The target is a Roadblock/LAMTOR2 domain-containing protein from the bacterial candidate phyla.

Target sequence: MEDIGNILKEIGEKIPGCEFVSLVGKDGLTVLSHTIETRYDTGLVDAEMANIFNACRMAESGIGLKKQVELIWVTGSNFFVLYPIGDDYFLYMVLGVERSNPGLARVELRRASKRIKEFITG

Starting minibinder sequence: EEEVLEYRITVTKLGDSVLIGVEQLNEVEDNEEADEEEAAAINSIVELGQAYLAEGYNVIIRVRVRRRR

Every structure and outcome here comes from computed predictions, and no affinity has been measured.

What happens when the binder's aspartate 35 is mutated to asparagine? Asp35, in the helix, rests against target Val107 and forms salt bridges with Arg110 and Arg111. The prediction is essentially unchanged, so the starting design remains the baseline. Asn35 keeps the Val107 contact and hydrogen bonds to Arg110, while binder Glu32 pairs with Arg111, perhaps making up for the missing charge.

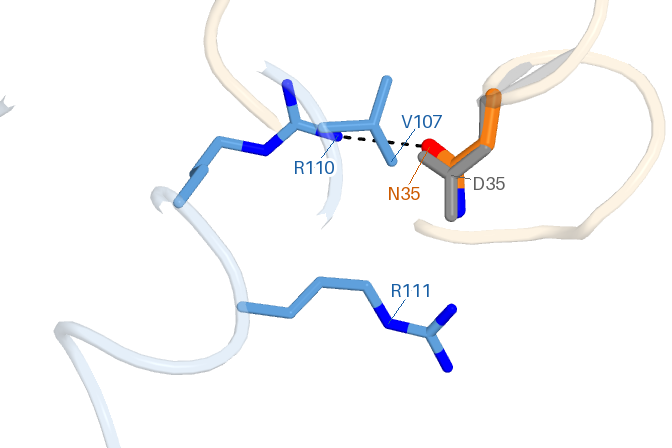
Aspartate 35 to asparagine, with the old side chain in gray, the new one in orange, and target Val107, Arg110 and Arg111 in blue. Each close-up shows one of several predicted models, with close polar atoms joined by dashes; the discussion ignores those that don't recur across predictions.

How does the binder respond to asparagine 43 to histidine together with isoleucine 61 to leucine? Helical Asn43 hydrogen bonds to target Asn101 and the Gly103 backbone. Ile61, in the third strand, pairs backbones with target Ile72 and touches Val74. The result is a large predicted loss. The binder can no longer be placed reliably on the target. Either mutation could spoil a close fit, but this trial cannot separate them.

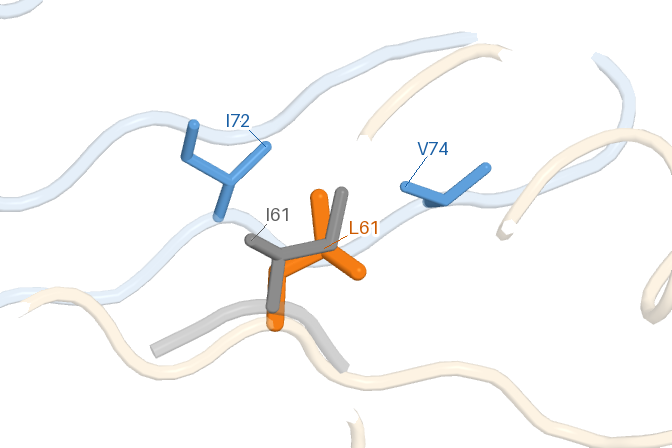
Isoleucine 61 to leucine, beside target Ile72 and Val74.

What about arginine 8 to lysine with glutamate 23 to aspartate? These residues, in the binder's first and second strands, have no lasting contact with the target. The design is predicted to be level with the baseline. Both replacements keep their charge and stay off the interface, which probably explains the tolerance.

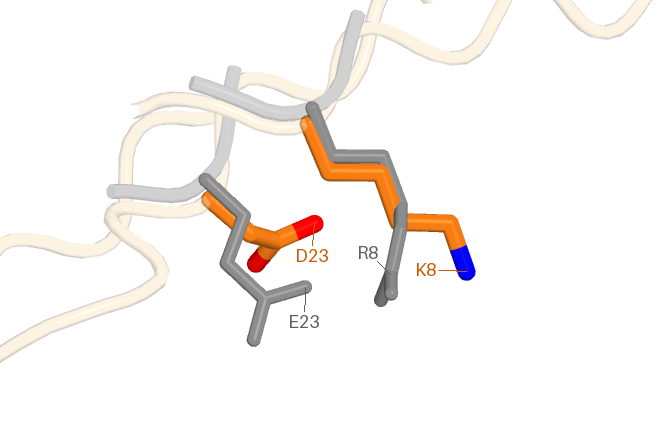
Arginine 8 to lysine and glutamate 23 to aspartate, with no target residue near enough to show.

What follows from aspartate 30 to glutamate plus arginine 62 to alanine? Binder Asp30, in a loop, forms salt bridges with target Arg110, Arg111 and Lys114, and Arg62, in the third strand, forms one with target Glu60. Neither a gain nor a loss is predicted. Glu30 still reaches Arg110 and Lys114, while Ala62 gives up its bridge. New packing of binder Val46 and Ile61 against target Ile72 may compensate.

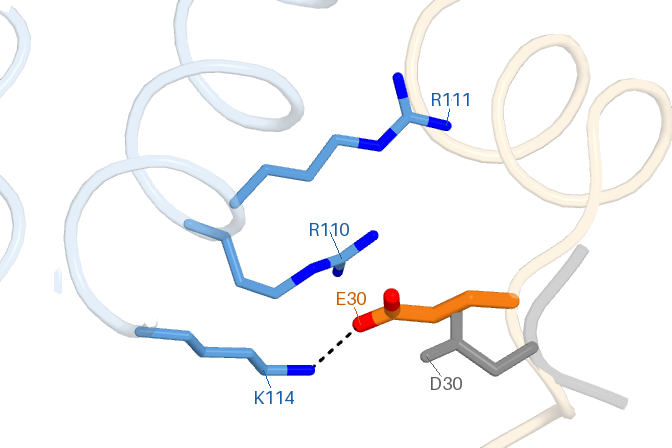
Aspartate 30 to glutamate, with target Arg110, Arg111 and Lys114.

How do isoleucine 60 to leucine and valine 65 to threonine fare together? Ile60, in the binder's third strand, only grazes target Leu71, Ile72 and Trp73, and Val65, in the following loop, just brushes target Arg106. The pair brings a predicted gain and joins the baseline. Leu60 settles against Leu71 and Trp73, and Thr65 hydrogen bonds to Arg106. Leucine branches farther from the backbone, which may suit this hydrophobic patch, while threonine offers the arginine a hydroxyl. Either or both could be responsible.

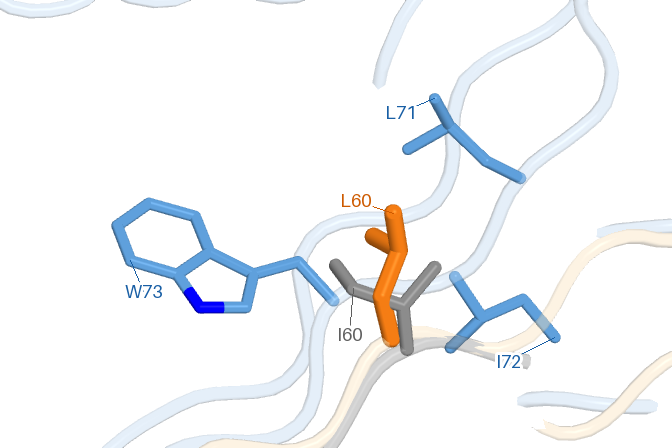
Isoleucine 60 to leucine, with target Leu71, Ile72 and Trp73.

What does alanine 41 to valine do? Ala41 lies in the binder's helix without any persistent target contact. A gain is predicted, and the baseline takes on Val41. The valine also stays off the target, but binder Val63 now packs against target Arg106 and hydrogen bonds to it through the backbone, and binder Thr65 meets target Arg110. The larger side chain may act indirectly by adjusting the binder's internal packing.

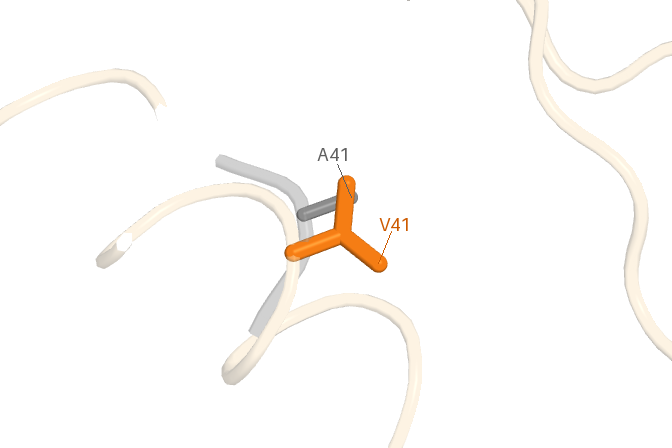
Alanine 41 to valine, with no target residue close enough to draw.

And aspartate 35 to phenylalanine? In the baseline, this helix residue still touches target Val107 and pairs with Arg110 and Arg111. The predicted loss is large. The ring lies against Val107 and Arg111 but cannot form salt bridges, and binder Val63 and Thr65 lose their hydrogen bonds to target Arg106. Since neutral asparagine is tolerated in the starting design, bulk and lost polarity are likelier causes than charge alone.

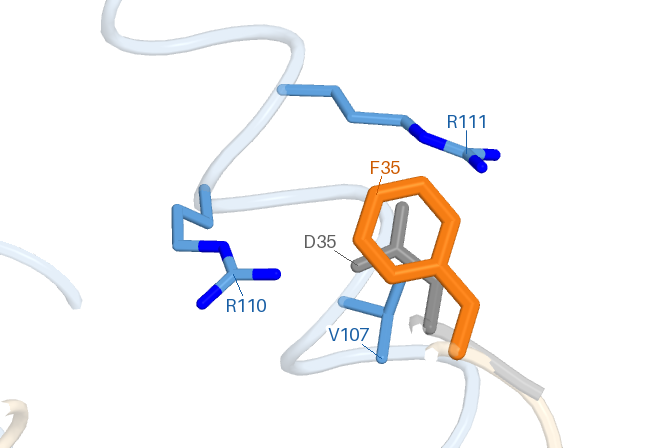
Aspartate 35 to phenylalanine, among target Val107, Arg110 and Arg111.

What comes of combining asparagine 26 to valine with arginine 62 to alanine? Binder Asn26 sits in a loop off the interface, whereas Arg62 pairs with target Glu60 and hydrogen bonds to the Gln68 backbone. This trial gives a predicted loss. Val26 makes no steady contact, and Ala62 merely skims target Val69, Glu70 and Leu71. The missing polar links are the likelier cause, though Val26 could contribute.

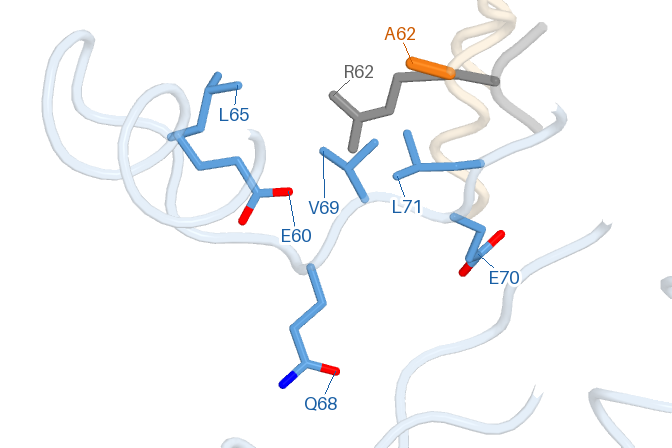
Arginine 62 to alanine, with target residues including Glu60, Gln68 and Glu70.

What if leucine 14 to aspartate accompanies isoleucine 42 to threonine? Leu14, in the binder's first strand, has no stable target contact, while helical Ile42 rests on target Gly103 and Arg106. A loss is predicted. Asp14 stays off the interface, and Thr42 keeps both contacts and adds a hydrogen bond to Arg106. However, binder Val63 loses its own bond to that arginine, and binder Glu38 approaches the like-charged target Glu70, possibly a poor trade.

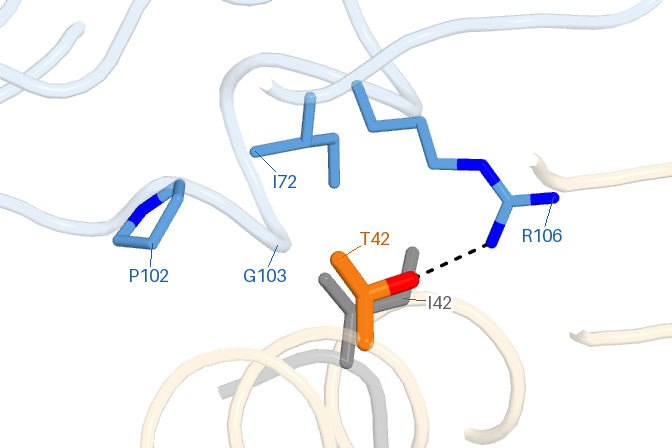
Isoleucine 42 to threonine, with target Ile72, Pro102, Gly103 and Arg106.

How does isoleucine 42 to threonine behave alongside asparagine 58 to alanine? Unlike Ile42 with its hold on target Gly103 and Arg106, Asn58 in the binder's third strand has no regular target partner. Together the mutations produce a predicted loss. Ala58 adds no contact, and the same rearrangement appears around Arg106, casting suspicion on the shared threonine.

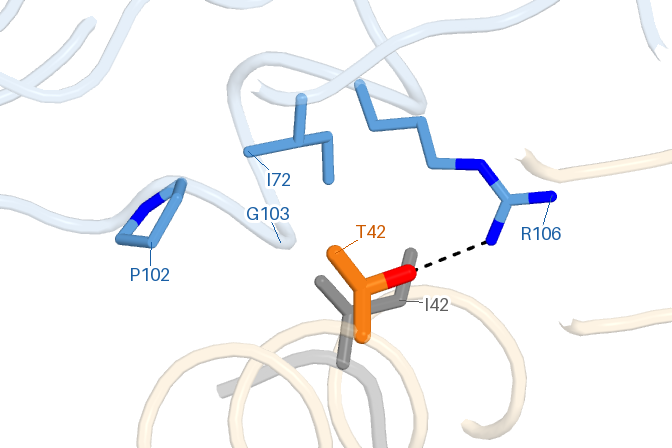
Isoleucine 42 to threonine, near target Gly103 and Arg106.

What does arginine 62 to alanine do by itself? At stake are the binder's links to target Glu60 and Gln68. The answer is a predicted loss. Ala62 scarcely reaches target Glu70 and Leu71, and neighbouring binder Val63 lets go of target Arg106. Arg62 may steady this end of the strand, but its value seems to depend on context, since removing it alongside the Asp30 mutation leaves the starting design about level.

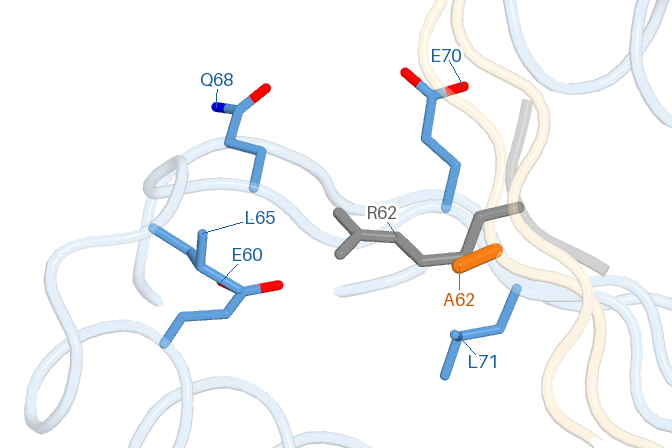
Arginine 62 to alanine, with target Glu60, Leu65, Gln68, Glu70 and Leu71.

And isoleucine 42 to threonine alone? The binder's isoleucine presents a nonpolar surface to target Gly103 and Arg106. Replacing it yields a predicted loss. Thr42 again bonds to Arg106, while binder Val63 loses that bond and binder Thr65 leaves target Arg110. This site appears to prefer hydrophobic bulk to a smaller, polar side chain.

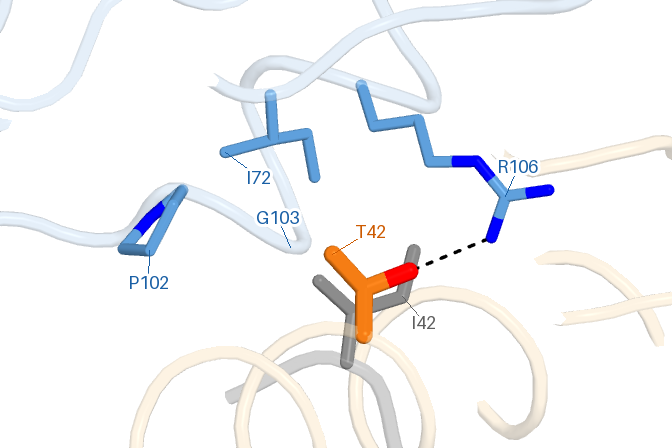
Isoleucine 42 to threonine, shown with target Pro102, Gly103 and Arg106.

What is the effect of valine 59 to phenylalanine? Val59, in the binder's third strand, lies against target Val74 and shares a backbone hydrogen bond with it. A large loss is predicted. Phe59 retains both interactions, and binder Val46 and Leu53 also reach Val74, so the contacts do not explain the result. The ring might strain the binder's own packing.

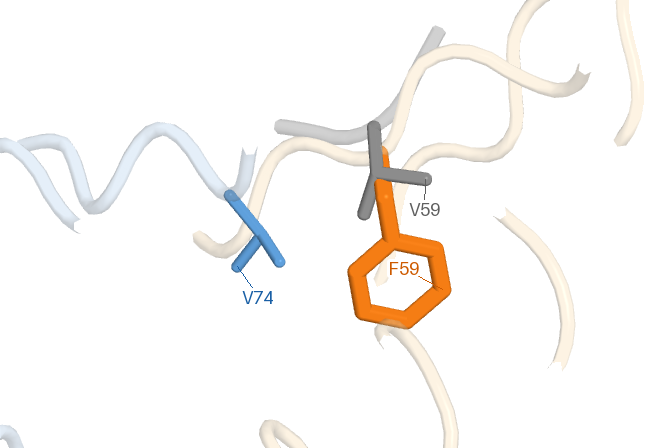
Valine 59 to phenylalanine, next to target Val74.

How does tyrosine 7 to phenylalanine combine with isoleucine 42 to threonine? Tyr7, in the binder's first strand, lacks a steady target contact, and Ile42 touches target Gly103 and Arg106. The combination suffers a large predicted loss. Phe7 remains off the interface, Thr42 keeps only Gly103, and binder Thr65 releases target Arg106 and Arg110. The drop exceeds that of Thr42 alone, so the tyrosine hydroxyl may help support the binder's fold.

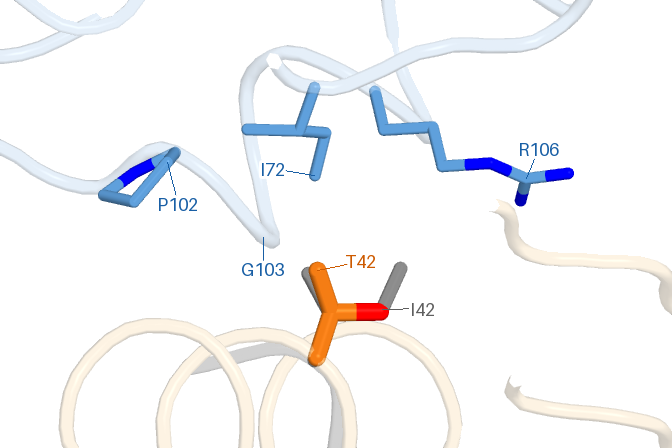
Isoleucine 42 to threonine, amid target Ile72, Pro102, Gly103 and Arg106.

What happens when arginine 64 to glutamate reverses a charge? Arg64, in the binder's third strand, makes only glancing contact with target Glu70. The prediction holds about steady, and the baseline is kept. Glu64 is just as peripheral, probably too loosely engaged for its charge to matter.

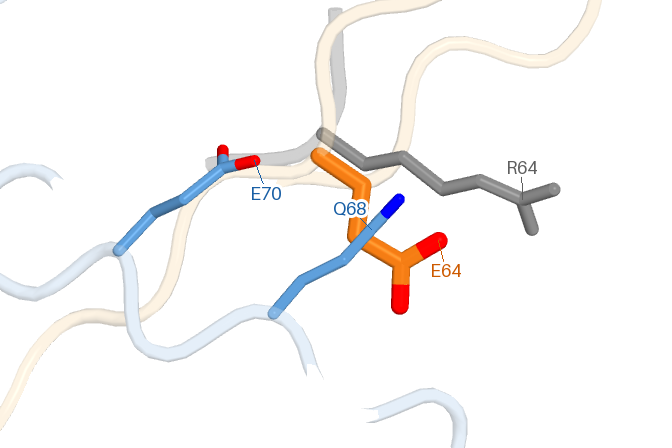
Arginine 64 to glutamate, with target Gln68 and Glu70.

What results from arginine 8 to lysine with aspartate 35 to phenylalanine? Binder Arg8 is off the interface, while Asp35 touches target Val107 and bridges to Arg110 and Arg111. The outcome is a large predicted loss. Lys8 gains no contact, and Phe35 meets all three target residues without replacing the salt bridges. Phenylalanine alone does similar damage, making it the probable cause.

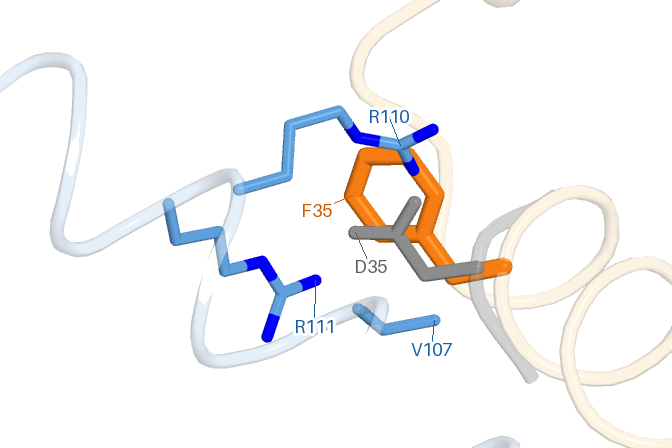
Aspartate 35 to phenylalanine, facing target Val107, Arg110 and Arg111.

The best design overall carries alanine 41 to valine, isoleucine 60 to leucine and valine 65 to threonine, for a large predicted gain over the start and a confidently modelled interface.

Final sequence: EEEVLEYRITVTKLGDSVLIGVEQLNEVEDNEEADEEEAAVINSIVELGQAYLAEGYNVLIRVRTRRRR

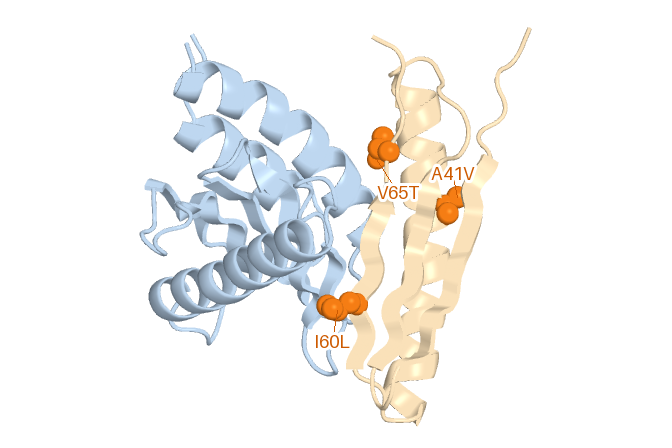
The final complex, with the target in pale blue, the binder in pale orange and the mutated side chains as orange spheres.

The predictions favor a binder that grips this target with both a strand and a helix. Along the strand, binder Val59 and Ile61 pair backbones with target Val74 and Ile72, and Arg62 supplies a long, positive side chain for target Glu60 and the Gln68 backbone. Binder Leu60 against target Trp73 and Thr65 bonded to target Arg106 are favored as a pair, with the binder's Val63 backbone also holding that arginine.

Along the helix, the predictions favor hydrophobic Ile42 over target Gly103 and Arg106, with valine next door at 41. Binder Val46 covers target Phe79 and Pro102, and the Asn43 amide bonds to target Asn101 and Gly103. Acidic binder residues at 30, 35 and 38 face target Arg106, Arg110, Arg111 and Lys114, although a small, neutral polar residue at 35 may suffice.

The changes to avoid are phenylalanine at binder position 35 or 59, threonine at 42, alanine at 62 in the final design, and histidine 43 combined with leucine 61. Extra contacts alone do not assure a predicted gain, especially when existing bonds to target Arg106 are lost along the way.